Client: A phenylalanine on a loop between two strands marks this site on the target, a type II toxin-antitoxin system antitoxin SocA domain-containing protein from Gammaproteobacteria.

The target: METKISNFIKYLLKNYPYKSELSASRLTKMLYLADWKSAIEESKQLTDAEWHFNHYGPYVDDFIKIAKDDSDIKVYSTQTMFGGHKQQVELRSDFNRDIELEKMRRKYLIL

The starting 92-residue minibinder: MTDEEEEAREFVEMLLEDDDPDDFKASLRFLASYGAKLNSPSSFEIVLRVLEDAIKENPEFGDVVRILAEDSSPNESLKELLEALKEFIDKQ

Co-folded model of the target and the binder:
Amino acid sequence: METKISNFIKYLLKNYPYKSELSASRLTKMLYLADWKSAIEESKQLTDAEWHFNHYGPYVDDFIKIAKDDSDIKVYSTQTMFGGHKQQVELRSDFNRDIELEKMRRKYLIL
Amino acid sequence: MTDEEEEAREFVEMLLEDDDPDDFKASLRFLASYGAKLNSPSSFEIVLRVLEDAIKENPEFGDVVRILAEDSSPNESLKELLEALKEFIDKQ
């Protein structure tokens, strides 16, 4: 199931050059910062995310579920170079659709 | 401190929050890419100070800097950032 949040995730997964860095935690931070910058400059969030905070920083309820429910996205557990674990997020290998975002929205998604 | 400088500080502090060394590597690359949108030398200096403080609090982050410096990217902003951080680490 495709959502507004899952479309922004797919845009980053397609266009960010360092794909191995795109964990669920990293993607959450990137989307939060894009929303924050948009809110400061244009008084409106880039996404429709409802942001919550805990000791690990900002999060959206069910972020991993949102990603997993999109048929173009794969999420799996992997180990970091320092022995920790992360939830890696990737596009499925057969994804080739263009993702349309407004010009203004791309401004906040760092590539 | 200007509004732009305060924004840069808050942005970097939020990006680095709860990073482990692997996350810190990603954060450095992200900042290098985003740095093209920091429009003043004083904002870059603020970013460096936040990163230096993070390295002081988490010495393992210094190891990340050295690893990235050895694998050098062609990205000029990343090289500039890594050179500044390496100099800081070498003075510790």
């Amino acid at each position: 199931m495709e959502t507004k949040i899952s479309n922004f995730i797919k845009y980053l997964l397609k266009n960010y050059p360092y794909k191995s860095e795109l964990s669920a935690s990293r993607l959450t931070k990137m989307l939060y910062l894009a929303d924050w910058k948009s809110a400061i400059e244009e008084s409106k969030q880039l996404t429709d995310a409802e942001w919550h905070f805990n000791h690990y920083g900002p999060y959206v309820d069910d972020f991993i579920k949102i990603a997993k429910d999109d048929s173009d996205i794969k999420v799996y557990s992997t180990q970091t170079m320092f022995g920790g674990h992360k939830q890696q997020v990737e596009l499925r290998s057969d994804f080739n659709r263009d993702i349309e975002l407004e010009k203004m929205r791309r401004k906040y998604l760092i590539l | 401190m200007t509004d732009e400088e305060e924004e840069a500080r808050e942005f970097v502090e939020m990006l680095l929050e709860d990073d482990d060394p692997d996350d810190f590597k990603a954060s450095l690359r992200f900042l290098a890419s985003y740095g093209a949108k920091l429009n003043s030398p004083s904002s870059f200096e603020i970013v460096l100070r936040v990163l230096e403080d993070a390295i002081k609090e988490n010495p393992e982050f210094g190891d990340v800097v050295r690893i990235l410096a050895e694998d050098s990217s062609p990205n000029e902003s990343l090289k500039e950032l890594l050179e500044a951080l390496k100099e800081f680490i070498d003075k510790q």

Consultant: Every structure and binding effect discussed here is a computed prediction, not a measurement.

Client: Does Glu10Phe + Arg29Gln weaken or strengthen the binder's grip?

Consultant: It is predicted to weaken it. Originally, Glu10 rests against target Trp36, while Arg29 touches target Tyr18 and forms a salt bridge with target Glu21. The mutant cannot be placed reliably, so its contacts offer no explanation.

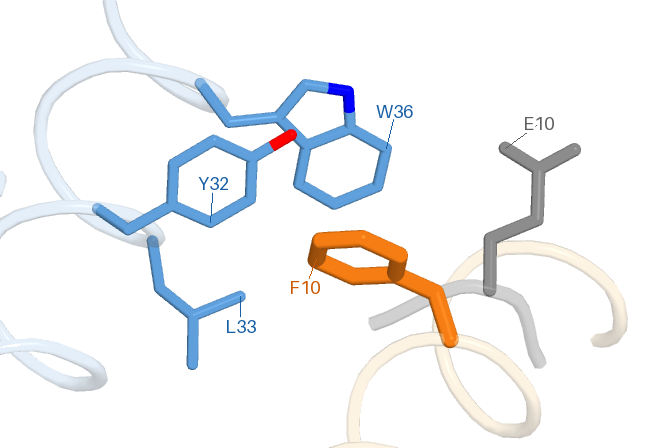
Glu10Phe is overlaid on the earlier pose near target Trp36, with the old side chain gray, the new orange and target residues blue. Here and below, any dashes link polar atoms that lie close in one sampled model; the text follows the consensus of the predictions, so the two can differ.

Client: Would Leu15Phe + Ser27Asp tighten or loosen the grip?

Consultant: Likely neither, by prediction. Position 27 trades a hydrogen bond to target Arg26 for a salt bridge, and Phe15 adds packing against target Lys29. Contacts lost at binder positions 10, 14 and 17 may offset this. The starting design remains the current lead.

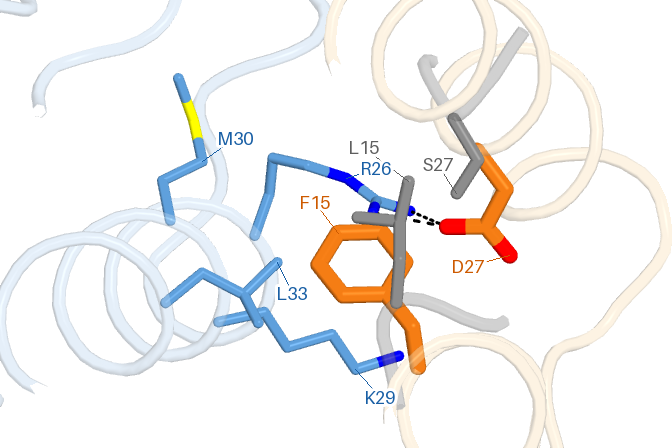
Leu15Phe + Ser27Asp is shown with target Arg26, Lys29 and Leu33.

Client: Does Asp18Gly + Asp23Glu + Ala26Gly + Arg29Glu make it bind better?

Consultant: Yes, predicted binding rises greatly, and all four carry forward. In helix 2, the longer Glu23 adds a salt bridge to target Arg26 and a hydrogen bond to target Ser25. Binder Asp22 gains hydrogen bonds to the target's Thr80 and the backbone of its Met81 and Phe82. These gains may outweigh Gly18 leaving target Tyr56, Gly26 packing less and Glu29 facing the like-charged target Glu21, but no substitution is isolated.

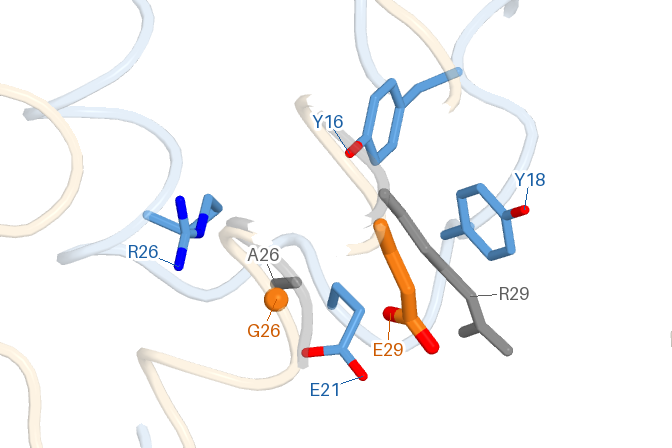
Arg29Glu + Ala26Gly is shown with target Tyr18, Glu21 and Arg26.

Client: Does Glu29Arg + Ile67Tyr weaken or strengthen that new lead's grip?

Consultant: It strengthens the modelled grip, and both are kept. Arg29 restores the salt bridge with target Glu21. In helix 4, Tyr67 spans target Met81 and Phe82, where isoleucine meets only Phe82. Either or both could account for the gain.

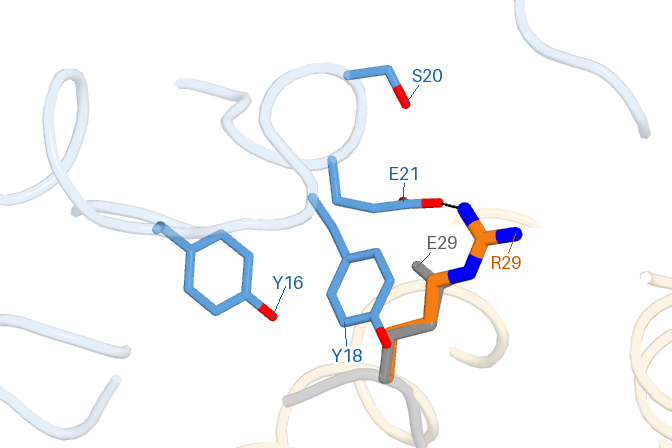
Glu29Arg appears beside target Tyr18 and Glu21.

Client: Would Leu15Met tighten or loosen the hold?

Consultant: Tighten it, by prediction, making this the current lead. This helix 1 residue keeps its backbone hydrogen bond to target Lys29 and shifts its packing from target Leu33 to that lysine. Flexible methionine may let others settle: binder Met14, Lys25 and Phe30 gain contacts, though Phe30 leaves target Tyr16.

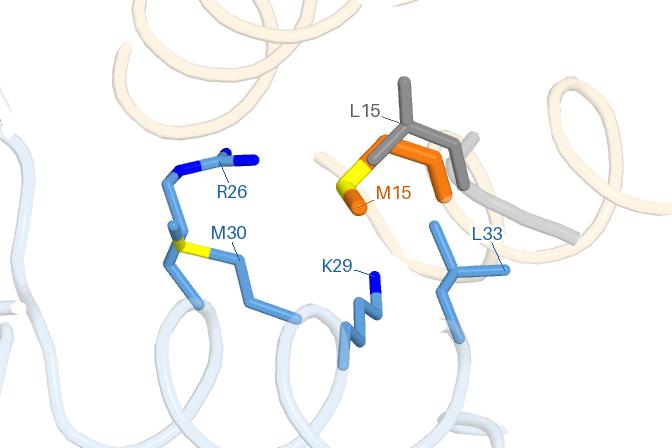
Leu15Met is drawn with target Lys29 and Leu33.

Client: Does Asp22Lys + Tyr34Ala improve binding?

Consultant: No, predicted binding is far worse. Asp22 hydrogen-bonds to target Thr80 and the backbone of target Met81, Phe82 and Gly84, whereas Lys22 only grazes that loop. Ala34 still meets target Ile110, as tyrosine does. Losing the hydrogen bonds seems the likelier cause, though the substitutions come together.

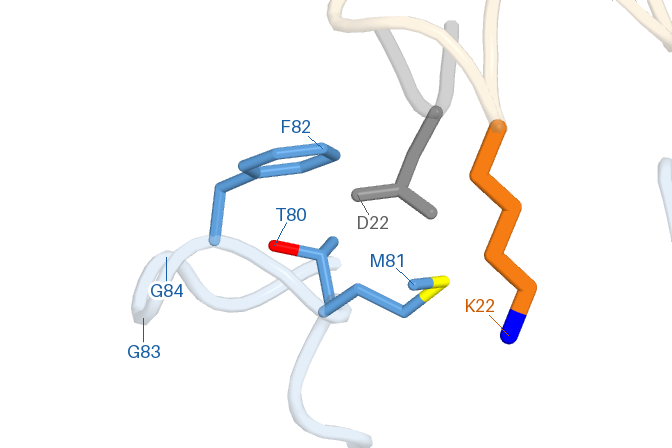
Asp22Lys appears beside target Thr80 through Gly84.

Client: Is the grip weaker or stronger with Glu10Gln + Phe11Ile + Glu23Thr + Lys25Arg?

Consultant: Much weaker, as computed. Gln10 nearly leaves target Trp36, and Ile11 no longer reaches target Lys37. Thr23 loses the salt bridge to target Arg26 and a hydrogen bond to target Ser23. Arg25 still pairs with target Glu21 but leaves target Met81 and Phe82. Any of these could contribute.

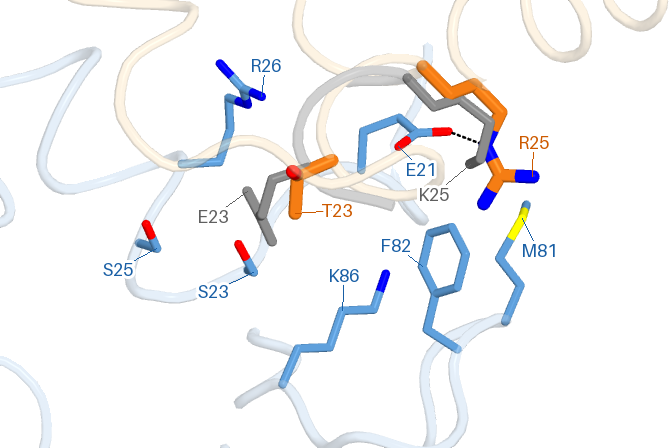
Lys25Arg + Glu23Thr is shown with target Glu21, Arg26, Met81 and Phe82.

Client: Would Lys25His tighten or loosen it?

Consultant: Loosen it greatly, by prediction. Lys25 lies along target Glu21, Met81 and Phe82 and forms a salt bridge with that glutamate. Histidine merely brushes the first two, probably because it is shorter and mostly uncharged.

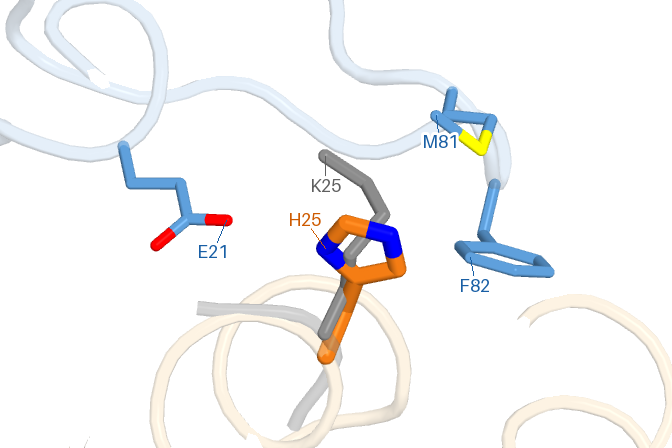
Lys25His is drawn with target Glu21, Met81 and Phe82.

Client: Does Glu10Ile + Leu16Trp + Arg29Ile + Leu78Trp make it bind better?

Consultant: No, modelled binding falls sharply. Ile10 and Ile29 preserve packing, but the salt bridge to target Glu21 disappears, as does binder Met15's backbone hydrogen bond to target Lys29. Both tryptophans, like the leucines they replace, make little or no target contact, so they seem to offer no compensation.

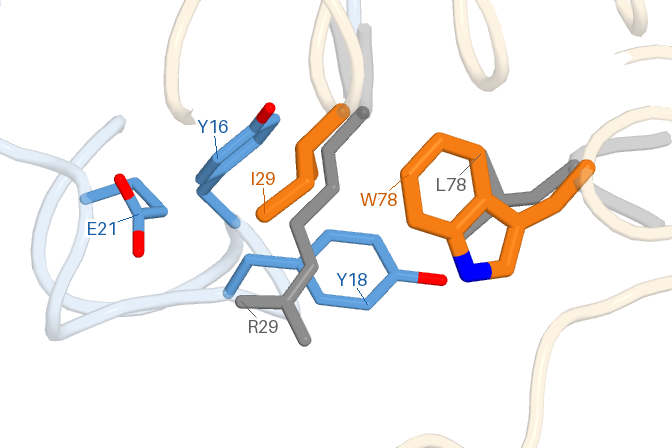
Arg29Ile + Leu78Trp appears with target Tyr16, Tyr18 and Glu21.

Client: Does Tyr67His weaken or strengthen the grip?

Consultant: It weakens the predicted grip greatly. His67 retains target Met81 but loses target Phe82. A smaller, more polar ring probably covers this hydrophobic pair less well.

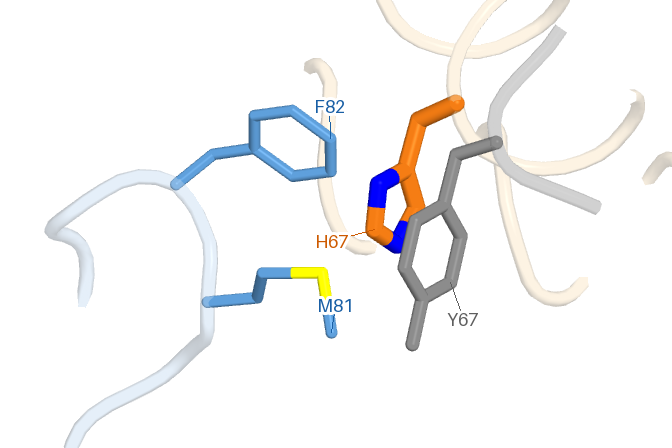
Tyr67His is shown beside target Met81 and Phe82.

Client: Would Asp22Phe + Glu23Ser tighten or loosen the hold?

Consultant: It is expected to loosen it greatly. Phe22 lies against target Glu21, Thr80, Phe82 and Lys86, but its ring cannot replace aspartate's hydrogen bonds. Ser23 keeps the backbone hydrogen bond to target Arg26 without the salt bridge. Added packing apparently fails to repay these polar losses.

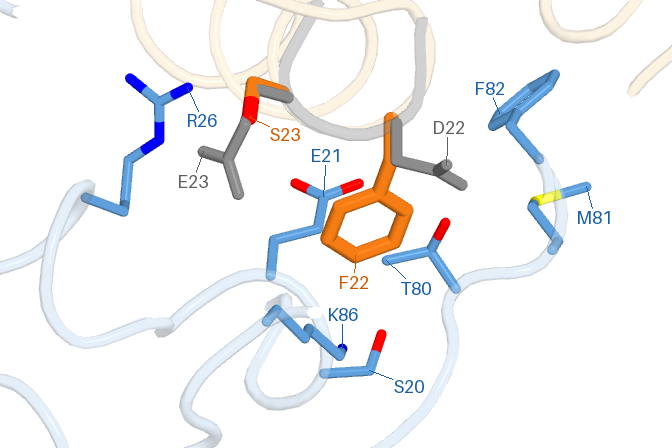
Asp22Phe + Glu23Ser is drawn with target Arg26, Thr80, Phe82 and Lys86.

Client: Does Asp22Phe + Arg29Leu improve binding?

Consultant: No, computed binding is far worse. Phe22 again forfeits the loop hydrogen bonds, and Leu29 touches target Tyr18 and Glu21 without a charge to offer. In both Phe22 mutants, binder Tyr67 loses target Phe82, suggesting the ring disturbs the fit around that loop.

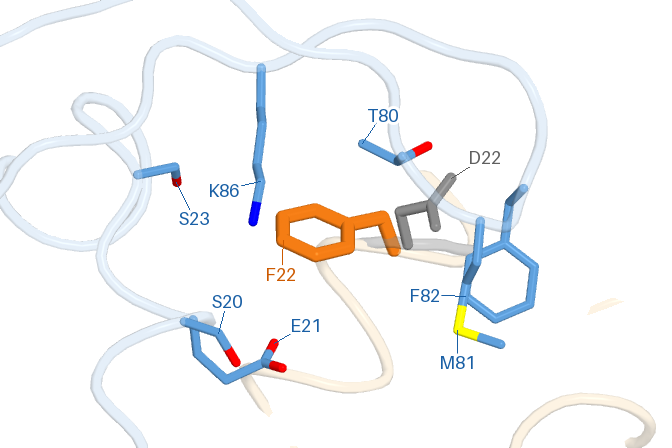
Asp22Phe appears with target Glu21, Thr80, Phe82 and Lys86.

Client: Does Phe11Tyr + Glu17Ala weaken or strengthen the grip?

Consultant: It strengthens the predicted grip, and this becomes the current lead. Tyr11 meets the same target residues as phenylalanine: Leu33, Trp36 and Lys37. In the binder's loop, Ala17 leaves target Tyr56 but keeps its backbone hydrogen bond to target Lys29. Those contacts hardly explain the gain; new packing by binder Glu7, Met14 and Met15 may contribute.

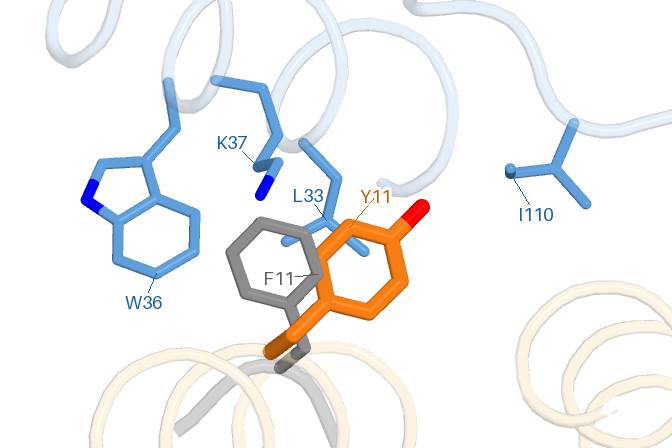
Phe11Tyr is shown with target Leu33, Trp36 and Lys37.

Client: Would Met14Gly + Leu16Tyr tighten or loosen it?

Consultant: Loosen it greatly, as modelled. Met14 nestles among target Tyr32, Leu33, Phe53 and Pro58, all of which glycine gives up. Glycine may also destabilize helix 1. Position 16 only skims target Lys29 either way, so Met14Gly is the likelier cause.

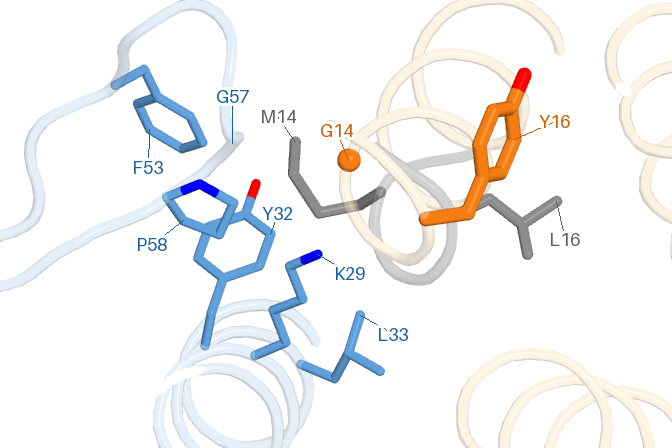
Met14Gly + Leu16Tyr is drawn with target Lys29, Tyr32, Leu33, Phe53 and Pro58.

Client: Does Val64Ala make it bind better?

Consultant: No, it is predicted to bind worse. Val64 in helix 4 rests against target Phe82, which alanine scarcely reaches. Binder Asp63 picks up contact with that ring, apparently too little to compensate.

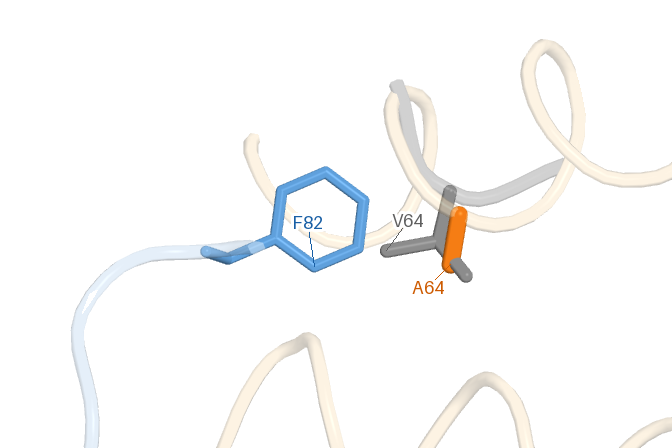
Val64Ala appears beside target Phe82.

Client: Is the grip weaker or stronger with Met15Gln + Glu23Ser?

Consultant: Much weaker, by prediction. Gln15 adds hydrogen bonds to target Arg26 and Lys29 but leaves target Leu33. Ser23 loses glutamate's bonds to target Ser23, Ser25 and Arg26. Every mutant that replaces Glu23 fares far worse, suggesting it matters, though each carries other substitutions.

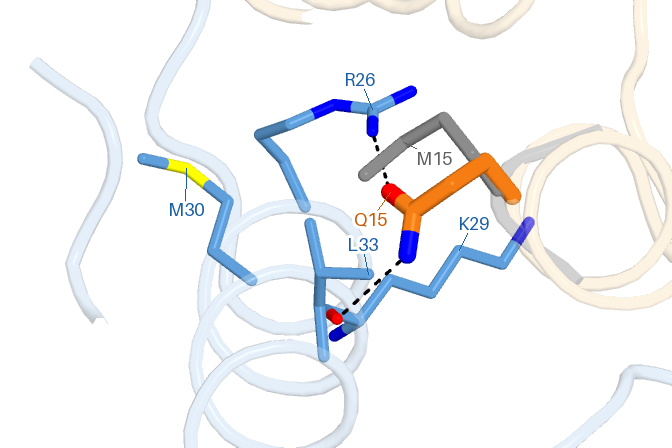
Met15Gln is shown with target Arg26, Lys29 and Leu33.

Client: Which design is best overall?

Consultant: The current lead, predicted to bind far better than the start, with a confidently modelled interface. It carries Phe11Tyr + Leu15Met + Glu17Ala + Asp18Gly + Asp23Glu + Ala26Gly + Ile67Tyr.

Its sequence: MTDEEEEAREYVEMMLAGDDPDEFKGSLRFLASYGAKLNSPSSFEIVLRVLEDAIKENPEFGDVVRYLAEDSSPNESLKELLEALKEFIDKQ

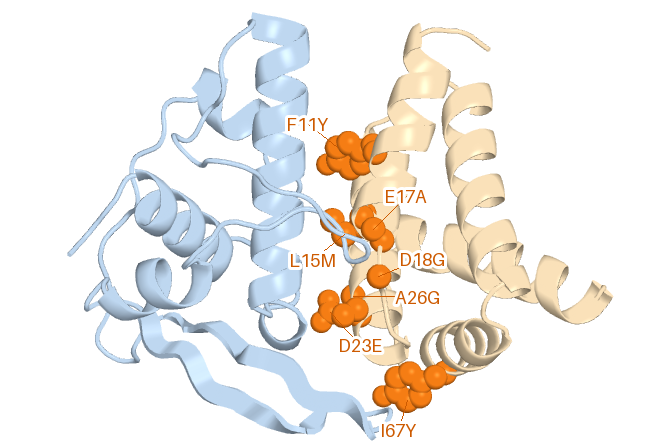
The whole complex shows the target pale blue, the binder pale orange and side chains differing from the start as orange spheres.

Client: What does this target want from a binder?

Consultant: The predictions favor surrounding the target's Phe82 loop with a large aromatic at binder position 67, valine at 64 and lysine at 25, which also pairs with target Glu21. Single substitutions support each, as well as methionine at 15 against target Lys29 and Leu33.

Less directly, combined substitutions favor aspartate at binder position 22 to hydrogen-bond that loop, glutamate at 23 for target Arg26 and arginine at 29 for target Glu21. Along helix 1, they favor an aromatic at 11 beside target Trp36 and a hydrophobic side chain such as methionine at 14.

The predictions argue against shrinking these packing residues, removing the charges at 22, 23 and 25, or counting on extra bulk to replace well-placed hydrogen bonds and salt bridges.